# Fitting a nanobody to Dirigent protein 3

A tryptophan sits among the strands of Dirigent protein 3 from Arabidopsis thaliana, in a pocket it shares with methionine, valine and arginine. Our binder, a 121-residue nanobody, reaches it with CDR3, the third of its binding loops, while CDR1 and CDR2 meet a neighbouring stretch of strand and loop.

Target sequence: GKNGEDFARTINRKHLGLGKKEKLTHLRVYWHDIVTGRNPSSIRIQGPVAKYSSSSYFGSITMIDNALTLDVPINSTVVGQAQGMYVGAAQKEIGLLMAMNLAFKTGKYNGSTITILGRNTVMSKVREMPVVGGSGMFRFARGYVEARTKLFDMKTGDATVESNCYILHY

Starting nanobody: DVQLVESGGGLVQAGGSLRLSCAASGFTFSLEVVYWGRQAPGKGREWVSDIDVNGSYTYYASSVKGRFTISRDNAKNTLYLQMNNLKPEDTALYYCVKRSLGAFSPGYDVWGQGTQVTVSS

All structures and binding changes here are computed from a model of the interface, and none is measured. Each candidate mutates the nanobody and is compared with the working design, the best version so far. Numbering runs sequentially along each chain and follows no antibody scheme.

## The CDR3 flank and CDR2

Problem: D109 in CDR3 only grazes target M154. Should D109Y be avoided?

Solution: Probably, as predicted binding appears to drop. The tyrosine hydrogen-bonds to the backbone of target S54, but binder L31 loses its packing against target R44, Q46 and G47. That shift in CDR1 may cost more than the new contacts return.

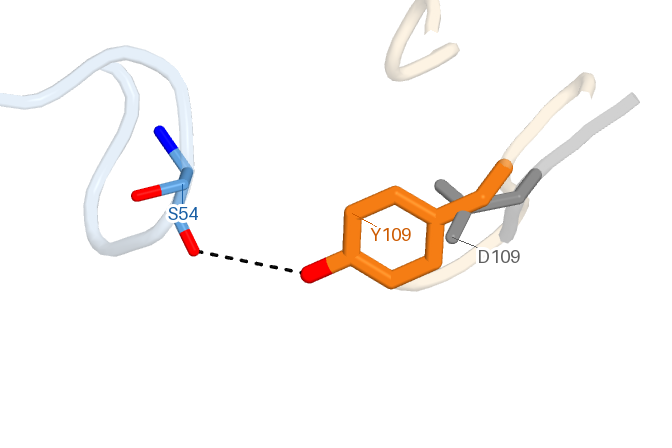
D109Y beside target S54, with the old side chain gray, the new one orange and target residues blue. Here and below, any dashes link polar atoms that lie close in one sampled model; the discussion ignores those that don't recur across predictions.

Problem: E32 in CDR1 forms a salt bridge with target R44 and a hydrogen bond with target Y57. In CDR3, Y108 rests on target F152 and D109 brushes target M154. Are E32D, Y108P and D109E together expected to enhance or reduce affinity?

Solution: They are expected to reduce it sharply, and the model cannot place the nanobody reliably. A shorter acid might strain the salt bridge and proline might distort CDR3, but no single mutation can be blamed.

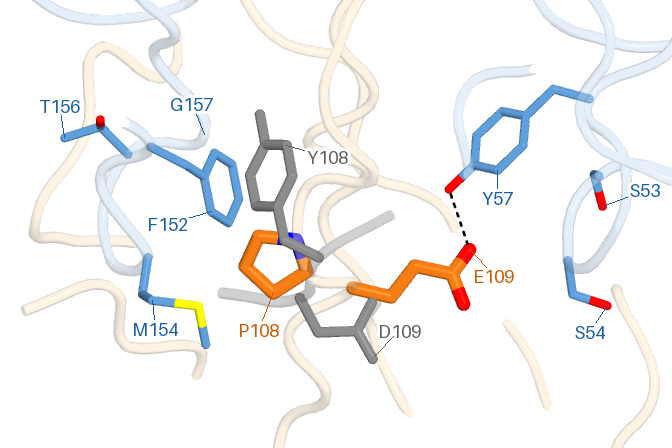
Y108P and D109E, shown with target S54, Y57, F152 and M154.

Problem: Binder Y108 lies against target F152. Would you expect Y108I alone to destabilise the complex?

Solution: No, predicted stability stays about the same. Isoleucine keeps target F152 and adds M154 and G157, while binder R99 loses its hydrogen bond to the backbone of target S54. Gains and losses may cancel, and the start remains the working design.

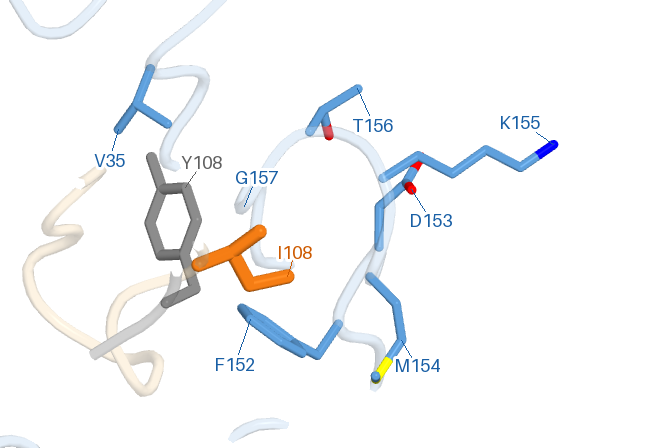
Y108I near target F152, M154 and G157.

Problem: In CDR2, D52 touches target A50 and N54 has no steady partner, while Y108 in CDR3 meets target F152. How would combining D52S, N54D and Y108I change engagement with the target?

Solution: It strengthens predicted engagement, and all three mutations enter the working design. Binder S52 still touches target A50, which D54 just brushes, and I108 lies along target F152, M154, T156 and G157. Since Y108I alone is neutral, the CDR2 pair probably contributes, by itself or together with the isoleucine.

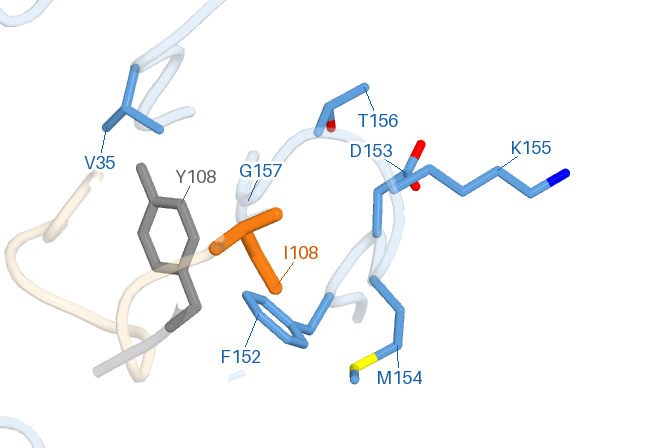
Y108I alongside target F152, M154, T156 and G157.

Problem: V53 in CDR2 leans on target P48, and its backbone hydrogen-bonds to target S53. In which direction does V53W push binding?

Solution: Downward, the model predicts. Tryptophan covers target G47 and P48 and hydrogen-bonds to the proline's backbone, but binder L31 loses target Q46 and G47. The large ring may compete with CDR1 for the same surface.

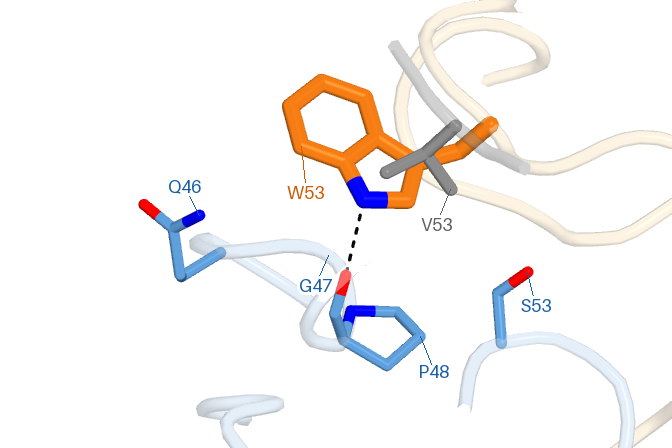
V53W with target Q46, G47, P48 and S53.

## The CDR3 tip and its approach

Problem: F104 in CDR3 sits among target W31, R127, A147 and V161, with its backbone hydrogen-bonded to target R127 and T149. Does F104V give stronger binding than the working design?

Solution: No, predicted binding roughly matches it, so F104 stays. Valine touches target T149, A159 and V161, while binder A103 picks up target W31. A smaller hydrophobic residue can apparently compensate by packing differently.

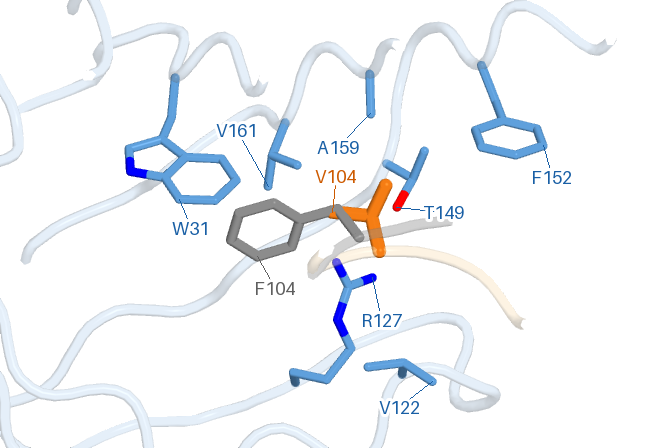
F104V among target W31, T149, A159 and V161.

Problem: L101 in CDR3 contacts target Y57 and I94. Should L101I be avoided?

Solution: Not necessarily. It is predicted to be neutral, though it is not carried forward. Isoleucine keeps target Y57 and lets go of I94, which suggests that the latter contact is dispensable.

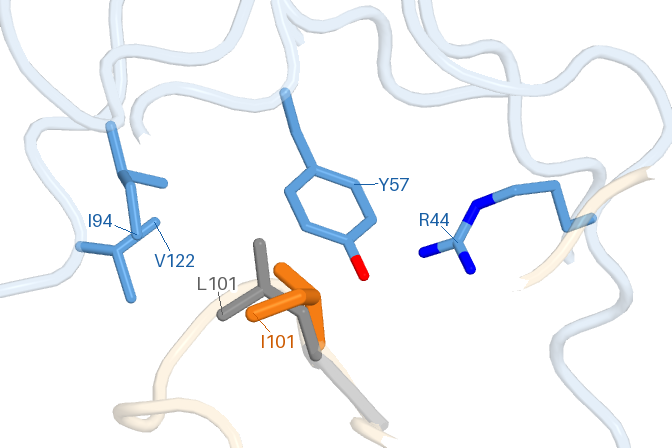
L101I near target R44, Y57 and I94.

Problem: Binder F104 occupies the pocket lined by target W31 and V161. Is F104Y, which adds a hydroxyl, expected to enhance or reduce affinity?

Solution: It is expected to reduce it. Tyrosine keeps the pocket contacts and adds target M98, N120 and M129, but binder L31 and E32 lose packing against target R44. Burying a hydroxyl without a clear hydrogen-bond partner may outweigh the extra contact.

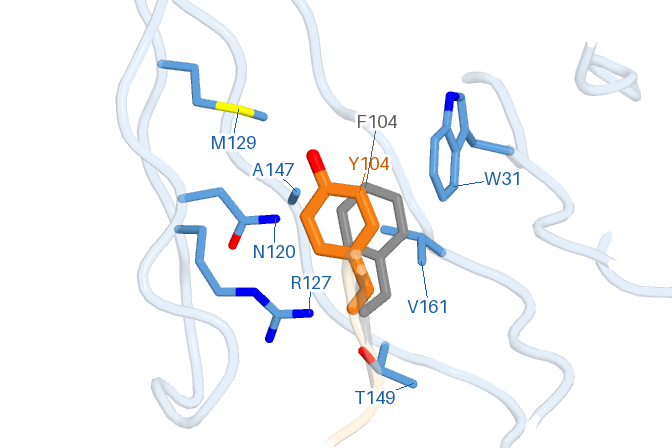
F104Y among target W31, N120, R127 and M129.

Problem: S100 in CDR3 makes only glancing contact with target T36. Would you expect S100I to destabilise the complex?

Solution: No, the complex is predicted to be stabilised, and S100I joins the working design. Isoleucine reaches target T156. Its larger, nonpolar side chain plausibly fills space that serine leaves empty.

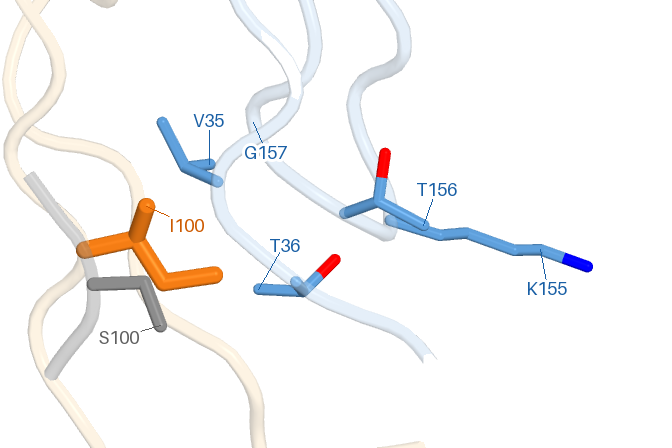
S100I beside target V35, T36 and T156.

Problem: R99 in CDR3 rests against target Y57. How would the charge reversal R99E change engagement?

Solution: Modelled engagement is essentially unchanged, and R99 stays. Glutamate hydrogen-bonds to the same target tyrosine, so this position seems to have no strong preference for either charge.

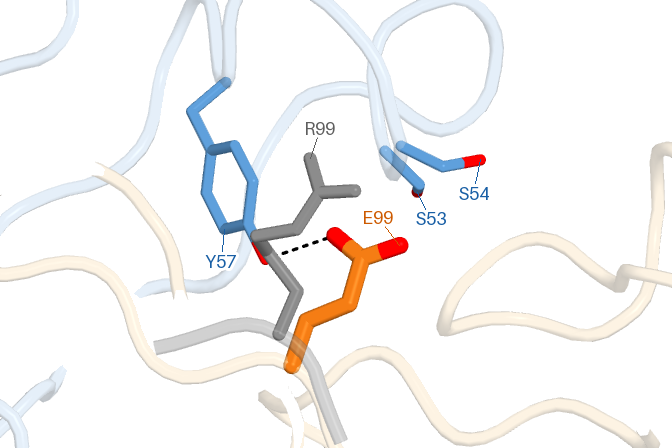
R99E with target S53, S54 and Y57.

## CDR1 and CDR2 around target P48

Problem: The binder's own Y57, in CDR2, lies across target A50 and K51. In which direction does Y57Q push binding?

Solution: Predicted binding goes down. Glutamine retains target K51 but loses A50, and the hydrogen bond from binder D50 to target S54 disappears. The broad ring probably covers this loop better than a narrow, flexible side chain.

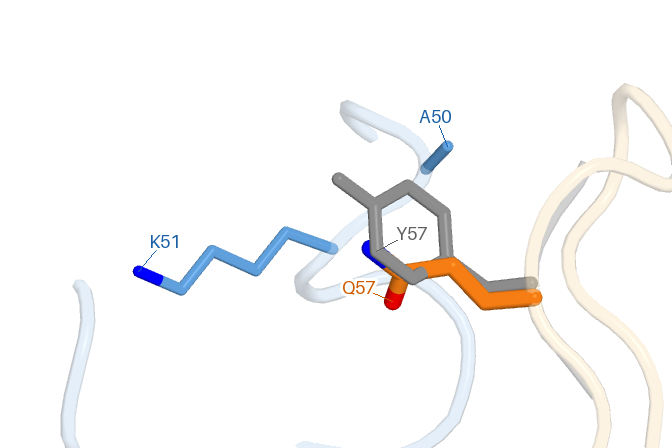
Binder Y57Q next to target A50 and K51.

Problem: D54 in CDR2 only skims target A50. Does D54Y bring about stronger binding than the working design?

Solution: No, predicted binding weakens greatly. Tyrosine hydrogen-bonds to target Q46, but neighbouring binder V53 loses both its packing against target P48 and its backbone bond to target S53. Accommodating the ring may pull CDR2 out of position.

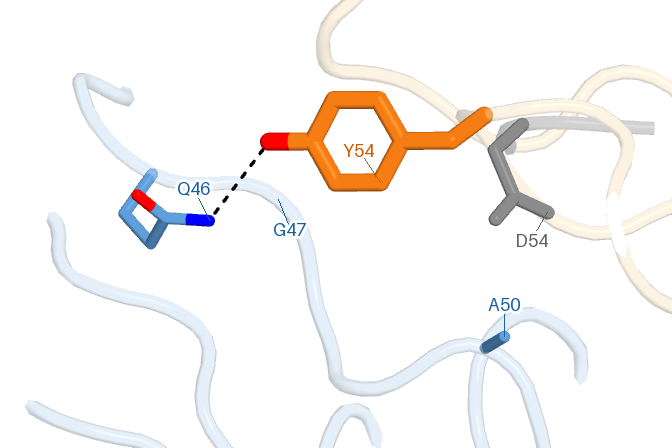
D54Y near target Q46, G47 and A50.

Problem: Binder V53 meets target P48 and bonds through its backbone to target S53. Should V53T, similar in shape but more polar, be avoided?

Solution: Yes, computed binding drops. Threonine keeps both contacts, yet the surroundings shift, with binder L31 losing target G47 and binder D50 losing its hydrogen bond to target S54. Together with V53W, this suggests a position suited to something both compact and nonpolar.

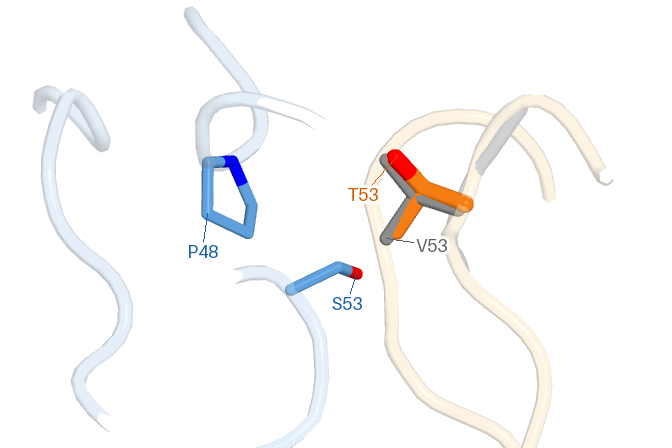
V53T beside target P48 and S53.

Problem: L31 in CDR1 stretches along target R44, I45, Q46 and G47. Is L31E expected to enhance or reduce affinity?

Solution: A large reduction is expected. Glutamate keeps target I45 and Q46 and hydrogen-bonds to the backbone of G47, but forms no salt bridge with target R44. Binder V53 also comes away from target P48. A charge is probably a poor substitute for leucine's nonpolar surface here, because it must shed water to pack.

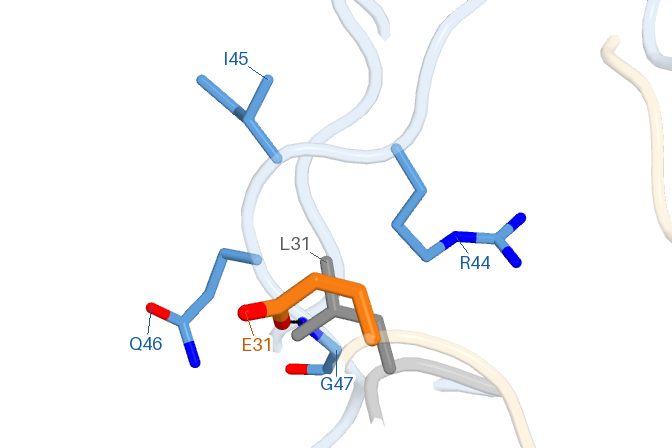
L31E along target R44, I45, Q46 and G47.

## CDR3 in and around the tryptophan pocket

Problem: Binder L101 touches target Y57 and I94, and its backbone now hydrogen-bonds to target R44. Would you expect L101Q to destabilise the complex?

Solution: No, the model predicts a more stable complex, and L101Q enters the working design. Glutamine makes the same contacts, so they do not explain the gain. With isoleucine neutral here, one possibility is that a polar tip suits the surroundings better than either hydrocarbon.

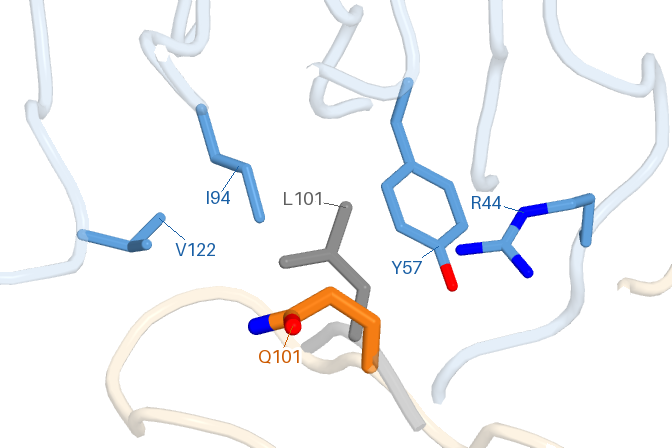
L101Q with target R44, Y57 and I94.

Problem: The ring of binder F104 contacts target R127 as well as W31, M98, N120, A147 and V161. How would F104E change engagement?

Solution: It weakens predicted engagement, even though glutamate forms a salt bridge with target R127 and hydrogen bonds with target N120 and T149. These may not repay the cost of burying a charge. With valine tolerated and tyrosine disfavoured, the pocket appears to care more about nonpolar character than about an aromatic ring.

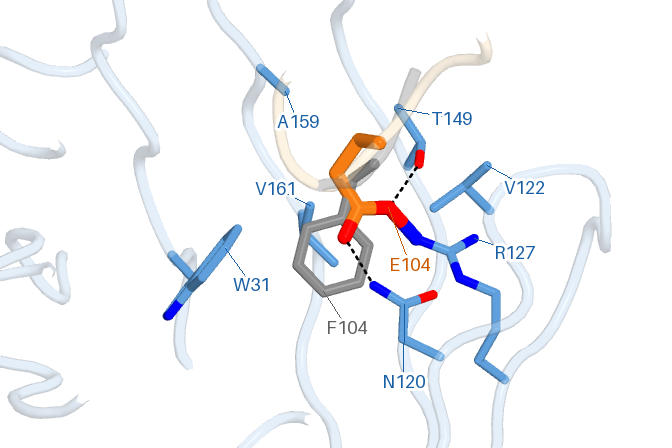
F104E among target W31, N120, R127 and T149.

Problem: A103 in CDR3 touches target Y86, while its backbone hydrogen-bonds to target D33 and N120. In which direction does A103I push binding?

Solution: Downward, according to the prediction. Isoleucine keeps those interactions and adds packing against target W31, D33 and L96, but binder Q101 loses its contacts with target R44 and I94. The added bulk probably displaces the adjoining part of the loop.

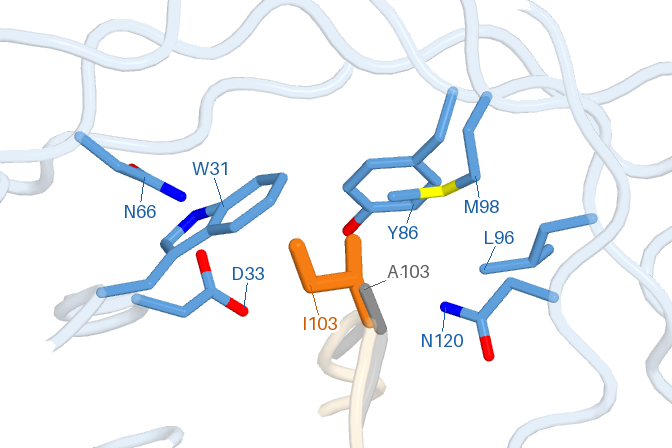
A103I among target W31, D33, Y86 and L96.

## The whole interface

The best design of the series is the L101Q candidate, which carries D52S, N54D, S100I, L101Q and Y108I. It is predicted to bind far better than the start, and its interface is modelled with confidence.

Final nanobody: DVQLVESGGGLVQAGGSLRLSCAASGFTFSLEVVYWGRQAPGKGREWVSDISVDGSYTYYASSVKGRFTISRDNAKNTLYLQMNNLKPEDTALYYCVKRIQGAFSPGIDVWGQGTQVTVSS

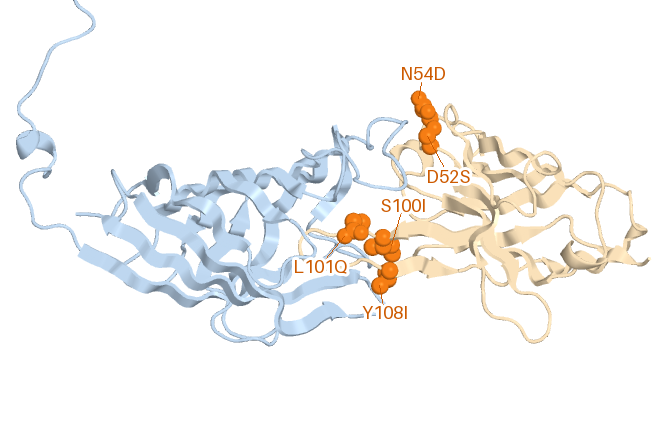
The final complex, with the target pale blue, the binder pale orange and side chains that differ from the start as orange spheres.

What does this target want from a binder? In CDR3, the predictions favour a nonpolar residue at 104 for the pocket around target W31, with phenylalanine and valine about equal. Next to it they favour a small alanine at 103, whose backbone bonds to target D33 and N120. Isoleucine is preferred to serine at 100, and glutamine to leucine at 101. Position 99 accepts either charge, and 108 can cover target F152 with tyrosine or isoleucine.

In CDR1 and CDR2, the predictions favour leucine at 31 along target R44 to G47, valine at 53 against target P48, and tyrosine at 57 over target A50 and K51. The best design also keeps the salt bridge from binder E32 to target R44. Binder S52 and D54 are supported only as a group with I108.

The predictions argue against charge at binder positions 31 and 104, an added hydroxyl at 53 or 104, glutamine at 57, and bulky replacements at 53, 54 or 103. Several of these mutations gain contacts locally while others slip away elsewhere, so judge each side chain by its modelled effect on the whole interface.